Side-chain replacements in a minibinder against an anti-sigma factor antagonist

The target was an anti-sigma factor antagonist from Spirochaetota.

Target sequence: MELKIRKNGDVYIIDVNGEMDLYNSYKLKELVMKMLEKNVQSFIINLEQVDYIDSSGIGALIYICSTVKKMNLKLAITNIHGSVKKVIELTKLMGYFPITNSIEEALQQMEG

Starting binder sequence: NEFEGLGPGERERAIEKKAIFVKKELLKAARATVRRLKREGVPRAEVRRNARKPFSEVDTSVAILLDDRRNQ

Structure prediction before any mutation:
């Protein structure tokens, strides 16, 4: 798993590349927690380059989503596809996660 | 909004039913993770060290989901 951070205005975009599994999903959790310590207020998690997720990866997303929501901050999860989208649909978490179809859509929602 | 318009008792039962379903699906994913480790030839000691982690993470995730939905 590789993580890259980009900034668009006040919004931080995390590009996730590779599998989200029991060995590496903690890395995303730790990065978000560090960014929260640095007072980042708006996050986009871009899963465009993620073709596989397991229960640990889903658990990391749940933890991040809950943490950001409790702090009344903004989060979008975008570009889910293939088996990742299927797992999220089958677990009925589409309504729990702040899913958007693109980074552009996520940025628009955060402006409002 | 799946829970909108329900009375308190109905809402609590609906939240619990969904949590049970989500738990079942996450347990399937956790079992698949362990099977994948074994199939890929991960050392037996490493499988034993990591076999419980996917399942404890399911319990944590379900607890988070229940708490979030109960508190809106």
């Amino acid at each position: 798993m590789e993580l890259k951070i980009r900034k668009n205005g006040d919004v931080y975009i995390i590009d996730v590349n590779g599998e989200m599994d029991l060995y590496n999903s903690y890395k995303l959790k730790e990065l978000v927690m560090k960014m929260l310590e640095k007072n980042v207020q708006s996050f986009i998690i871009n899963l465009e380059q993620v073709d596989y997720i397991d229960s640990s990866g889903i658990g990391a997303l749940i933890y991040i989503c809950s943490t950001v929501k409790k702090m009344n901050l903004k989060l979008a999860i975008t570009n889910i596809h293939g088996s990742v989208k299927k797992v999220i649909e089958l677990t009925k978490l589409m309504g729990y996660f702040p899913i958007t179809n693109s980074i552009e859509e996520a940025l628009q929602q955060m402006e409002g | 909004n799946e829970f909108e318009g329900l009375g308190p008792g109905e809402r609590e039962r609906a939240i619990e039913k969904k949590a049970i379903f989500v738990k079942k699906e996450l347990l399937k994913a956790a079992r698949a993770t362990v099977r994948r480790l074994k199939r890929e030839g991960v050392p037996r000691a490493e499988v034993r060290r990591n076999a419980r982690k996917p399942f404890s993470e399911v319990d944590t995730s379900v607890a988070i989901l229940l708490d979030d939905r109960r508190n809106q």

Every structure and every effect on binding described here was predicted by computation, not measured.

Round 1. On the starting binder, L26V was predicted to bind the target far more loosely. Binder L26, in the first helix, had rested against target I58 and T91, and with valine the binder had no reliably modelled position. Valine is shorter and branches at its beta carbon, so it probably reached that nonpolar patch poorly and suited the helix less well. The start remained the working design.

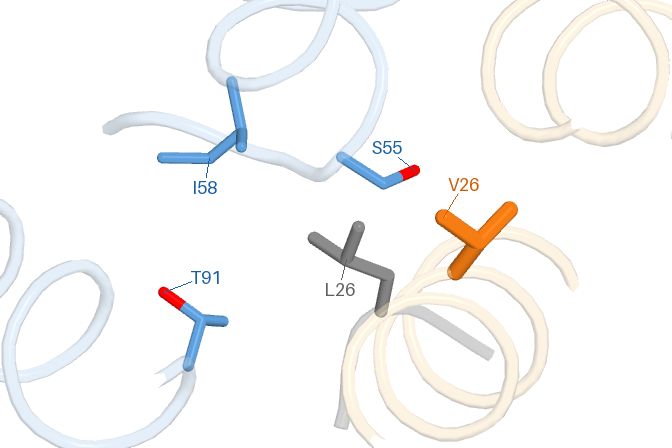
Binder L26V beside target S55, I58 and T91, with the old side chain gray, the new one orange and the target's residues blue. These views use one predicted model apiece and draw its polar contacts as dashes; some don't hold up in repeat predictions, and the text doesn't count them.

Round 2. When S61V was introduced, the prediction was much looser binding. Binder S61, in the second helix, had only grazed target G59 and I62, yet the valine variant could not be placed with confidence. A beta-branched side chain may have been awkward where the helix passed close to the target. Serine stayed.

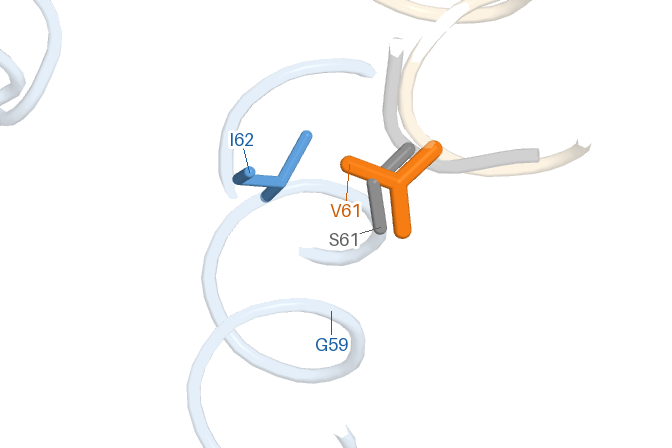
Binder S61V with target G59 and I62.

Round 3. The sequence containing A29L bound the target far more tightly in the model. Alanine, on the first helix, had reached only target S55, whereas leucine met D54, S55, I58 and V87. Binder S61 also settled against target I62. The larger nonpolar side chain seemed to fill space that alanine had left empty, and this variant became the working design.

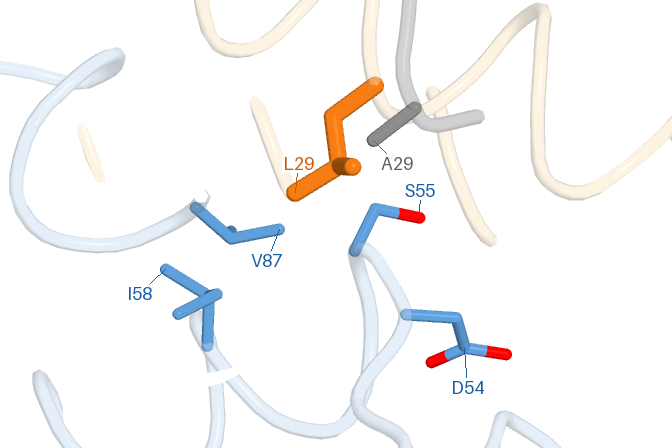
Binder A29L among target D54, S55, I58 and V87.

Round 4. Following A30Y, the target was predicted to be bound much worse than by the working design. Tyrosine merely brushed target S55, as alanine had. Binder L29 lost target D54 and I58, binder L26 traded target T91 for I58, and binder N50 gained packing and a hydrogen bond with target Y23. The bulky ring may have shifted how the helices sat, and it was not kept.

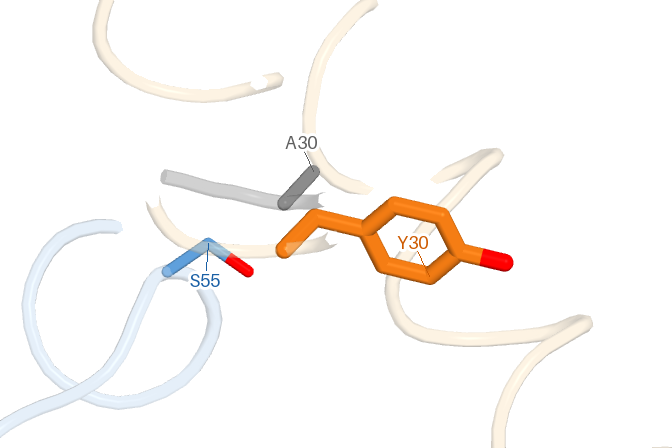
Binder A30Y next to target S55.

Round 5. R69W left the binder's predicted hold on the target tighter. Arginine, late in the second helix, had made no lasting contact, while tryptophan lightly touched target L93 and Y96. Binder V22 gained contact with target L93 and binder K18 hydrogen-bonded to the backbone of target K92, though binder L26 lost target T91. An aromatic ring plausibly suited this nonpolar patch better than a charge did. The replacement was carried forward.

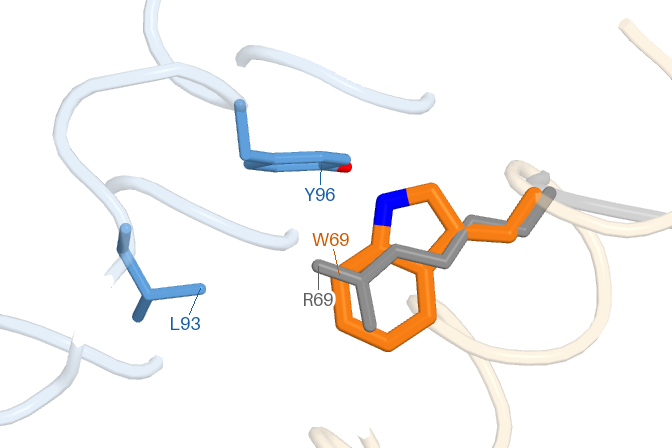
Binder R69W with target L93 and Y96.

Round 6. When it came to V22T, predicted binding got much worse. Binder V22, on the first helix, had lain against target L93, and the threonine variant gave no trustworthy arrangement of the complex. The two side chains have nearly the same shape, which pointed to the cost of putting a hydroxyl in place of a methyl at a nonpolar contact. Valine was retained.

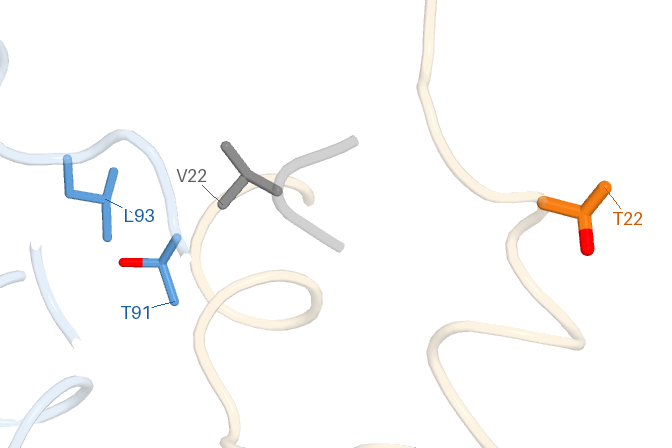
Binder V22T, laid onto the earlier design's pose, with target T91 and L93.

Round 7. As for L29D, the binder was predicted to bind more loosely. Aspartate still touched target D54 and S55 and hydrogen-bonded to the S55 backbone, but it gave up I58 and V87 and brought its negative charge close to that of D54. Binder T33 lost its contacts with target D54 and S55, while binder L26 gained target I58. Repulsion and lost nonpolar packing probably outweighed the new bond, so leucine stayed.

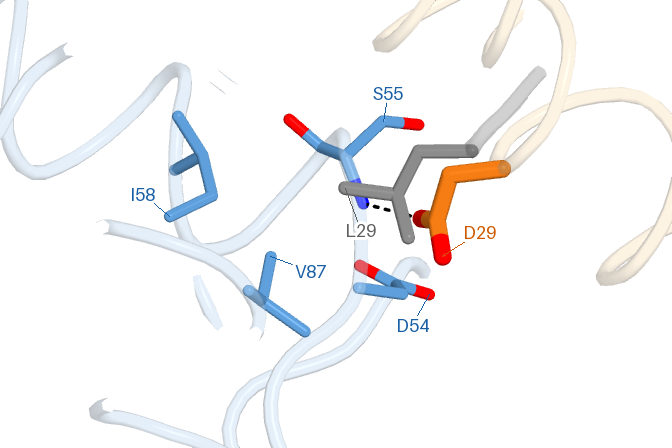
Binder L29D among target D54, S55, I58 and V87.

Round 8. With P54L introduced, the model showed tighter binding. Proline had skimmed target S55, and leucine made similarly light contact with target L22, S55 and S56. Binder F21 gained target T91 and binder L26 gained I58, while binder L29 lost target D54 and I58 and binder T33 lost D54. These mixed changes did not clearly explain the gain; removing a proline from within the second helix may have steadied it. P54L joined the working design.

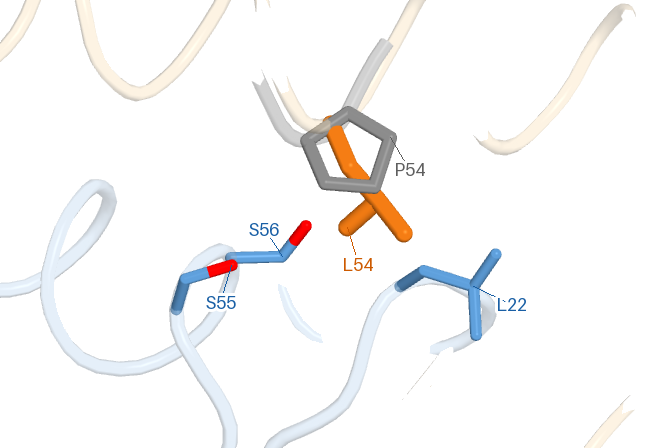
Binder P54L near target L22, S55 and S56.

Round 9. The sequence containing F21Q bound with about the same predicted tightness. On the first helix, phenylalanine had leaned on target T91 and K92, and glutamine kept only K92. Binder E25 picked up target L90 and binder L26 picked up target T91, which may have made up the difference. The ring appeared dispensable, but the working design did not change.

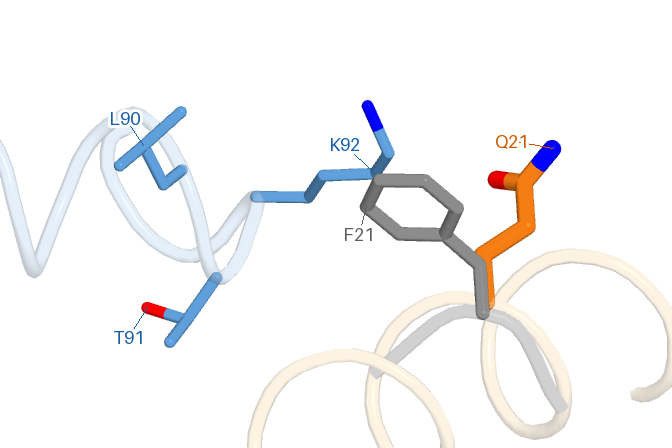
Binder F21Q with target L90, T91 and K92.

Round 10. Following E57T, the target was expected to be bound about as well as before. Binder E57, on the second helix, had hydrogen-bonded to target S56, whereas threonine only skirted S55, S56 and G59. The bond from binder K53 to the backbone of target L22 went too. Neither bond seemed to contribute much, perhaps because water could satisfy the same groups. Glutamate remained.

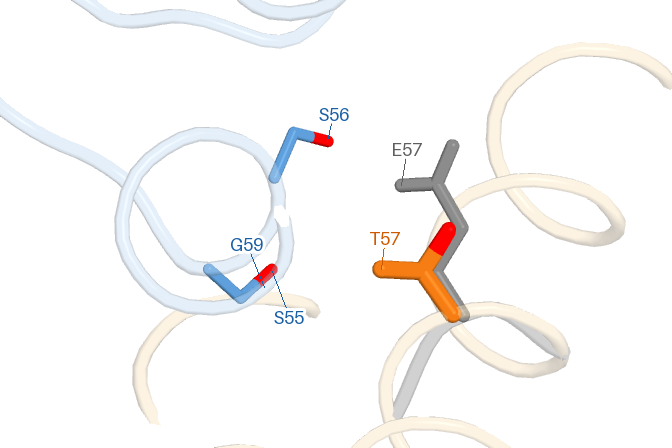
Binder E57T near target S55, S56 and G59.

Round 11. E57K left the computed hold on the target essentially as it was. Lysine made glancing contact with target L22 and S56, and the hydrogen bonds from binder positions 53 and 57 were again lost. That even a reversed charge was tolerated suggested little electrostatic preference at this spot. The replacement was not adopted.

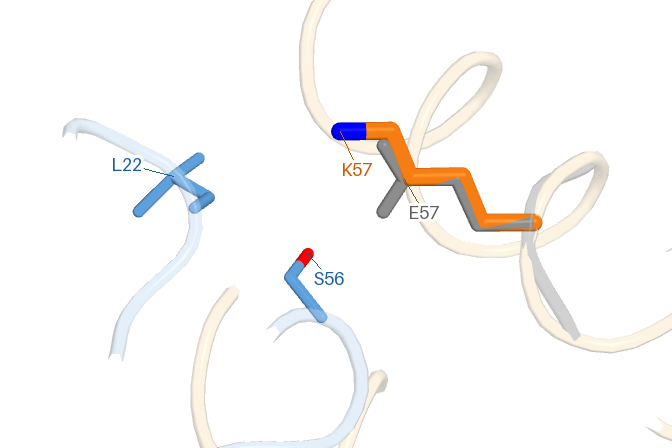
Binder E57K with target L22 and S56.

Round 12. When it came to Q72D, predicted binding stayed about where it was. The binder's last residue, in a loop beyond the second helix, had just reached target K69, and aspartate made no persistent contact. An acid near a lysine might have formed a salt bridge, but the chain end was probably too mobile to hold one. Glutamine was kept.

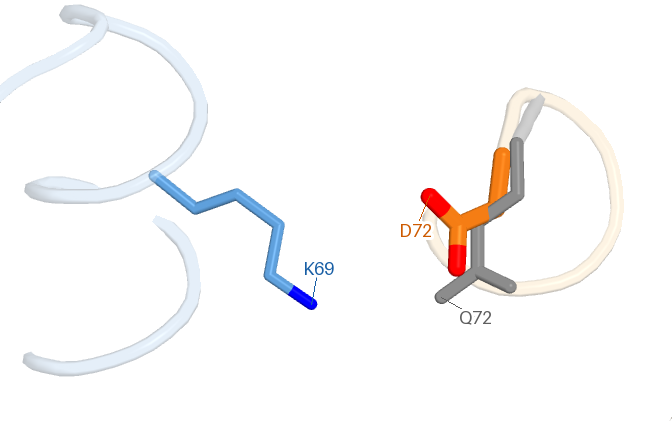
Binder Q72D with target K69.

Round 13. As for I64Y, the modelled binder held the target much as the working design did. Isoleucine, on the second helix, had sat against target I62 and Y63; tyrosine kept Y63 and exchanged I62 for S66. One large side chain apparently stood in for another without net benefit, and isoleucine stayed.

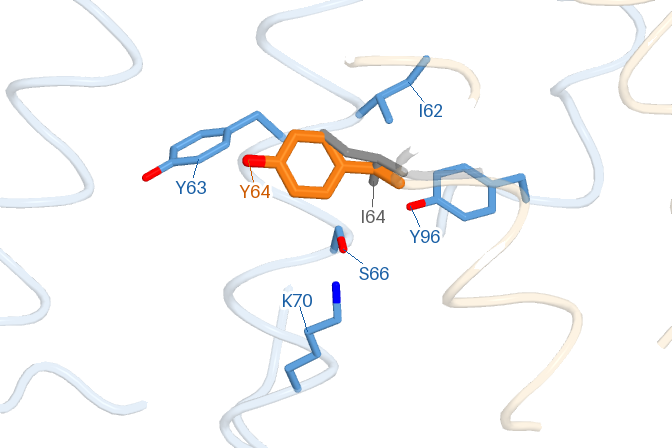
Binder I64Y among target I62, Y63, S66, K70 and Y96.

Round 14. Introducing S61N gave steady binding in the prediction. Asparagine pressed more fully against target G59 and I62 than serine had, while binder F21 lost target T91 and binder I64 lost target Y63. Size alone therefore seemed an unlikely reason for the valine result, leaving branching as a candidate, although valine had been tried on an earlier design. Asparagine was not carried forward.

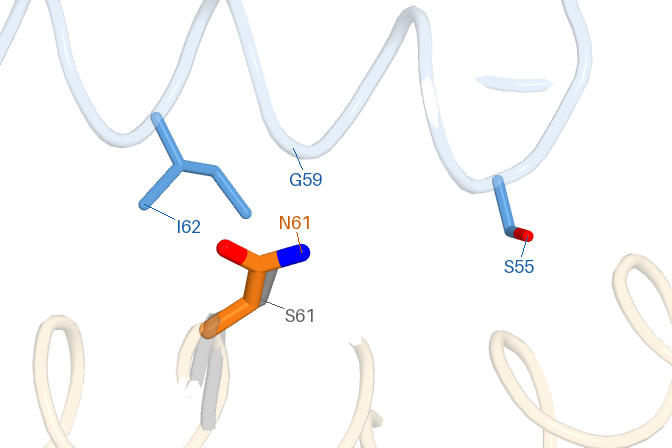
Binder S61N beside target S55, G59 and I62.

Round 15. The sequence containing K18A was predicted to bind with little change in tightness. Binder K18, on the first helix, had lain along target K92 and hydrogen-bonded to its backbone, and alanine kept neither interaction. A flexible lysine at the rim of the interface probably gained little from being tied down. The working design kept K18.

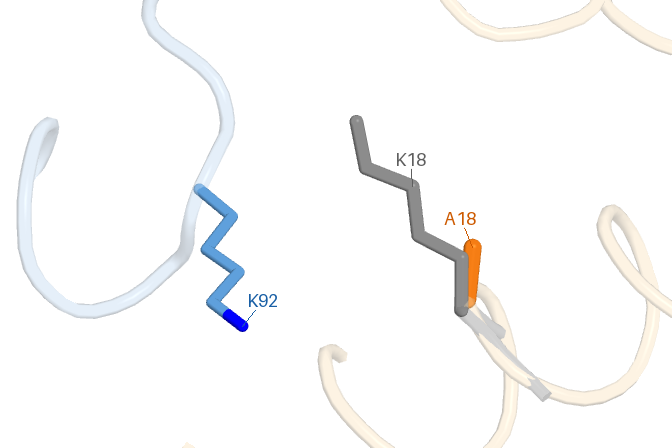
Binder K18A with target K92.

Round 16. Following S61A, the target was bound about equally well in the model. Alanine, like serine, made only faint contact with target G59 and I62, so the hydroxyl appeared unnecessary. Serine, alanine and asparagine all lack a branch at the beta carbon, consistent with shape mattering more here than polarity. Serine again remained.

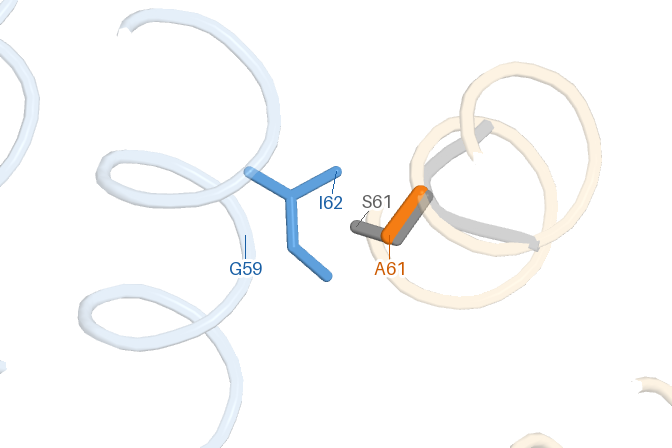
Binder S61A with target G59 and I62.

Round 17. D67Q left the binder's predicted grip about the same. Aspartate, on the second helix, had formed a salt bridge with target K70, and glutamine made a hydrogen bond to that lysine instead. A neutral polar partner seemed to serve as well as a charged one, and the replacement was set aside.

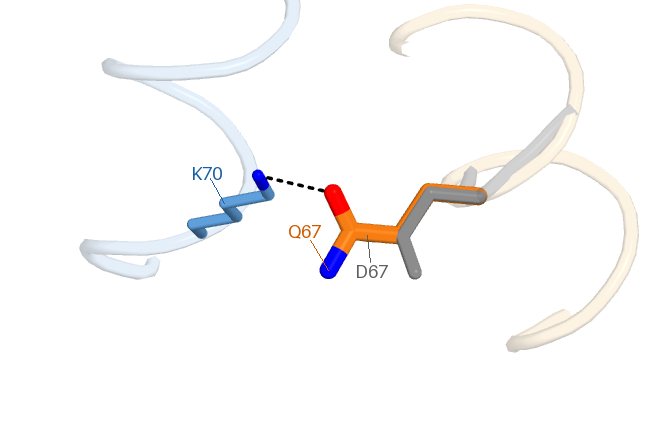
Binder D67Q with target K70.

Round 18. In the case of T33V, computed binding stayed roughly level. Threonine, on the first helix, had lightly touched target L22, Y52 and D54, and valine made firmer contact with D54 alone. Exchanging hydroxyl and methyl mattered far less here than at binder position 22, perhaps because these surroundings were more polar. Threonine was retained.

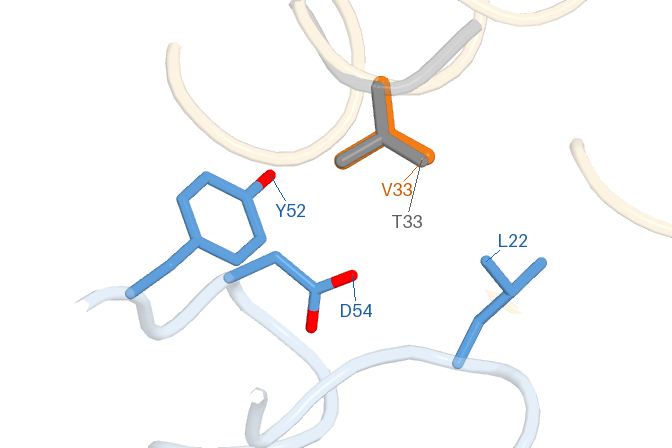
Binder T33V near target L22, Y52 and D54.

Round 19. With D68F, the binder was predicted to bind much like the working design. Aspartate, on the second helix, had hydrogen-bonded to target S66 and Y96 and also rested on Y96. Phenylalanine lost those bonds but lay against target K69 and Y96. The new packing may have offset the lost polar contacts, and aspartate stayed.

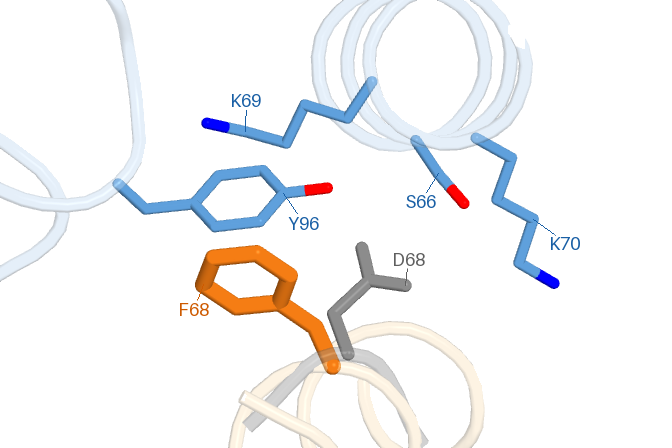
Binder D68F among target S66, K69, K70 and Y96.

The best design overall carried A29L, P54L and R69W. It was predicted to bind far better than the start, and its interface was modelled with confidence.

Final binder sequence: NEFEGLGPGERERAIEKKAIFVKKELLKLARATVRRLKREGVPRAEVRRNARKLFSEVDTSVAILLDDWRNQ

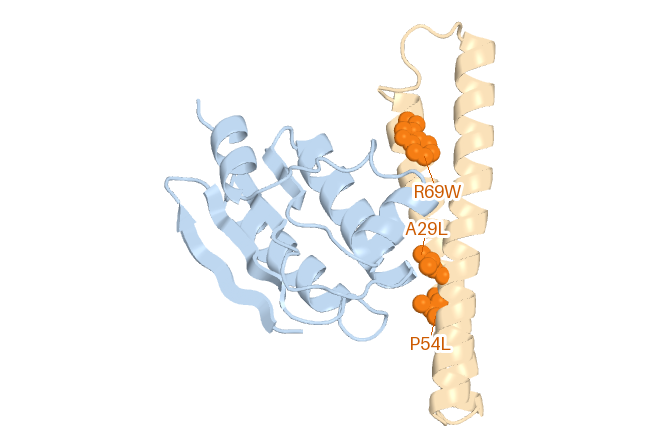
The whole final complex, with the target pale blue, the binder pale orange and the side chains that differ from the start as orange spheres.

The predictions favored nonpolar side chains along one face of the binder's first helix: V22 against target L93, L26 against target I58, and L29 against target S55 and V87. On the second helix, they favored leucine over proline at 54, tryptophan over arginine at 69, near target L93 and Y96, and a modest side chain without beta branching at 61. Binder I64 and L65 together covered target I62, Y63, L93 and Y96, and binder L37 met target Y23, although L37 and L65 were never varied.

Binder positions 18, 21, 33, 57, 64, 67, 68 and 72 tolerated the replacements tried, even where a hydrogen bond or salt bridge was lost. What the predictions disfavored on the binder was a hydroxyl at 22, the shorter valine at 26, alanine or an acid at 29 beside target D54, a bulky ring at 30, and valine at 61. As modelled, this target wanted well-fitted hydrophobic side chains on regular helices more than it wanted any one polar contact.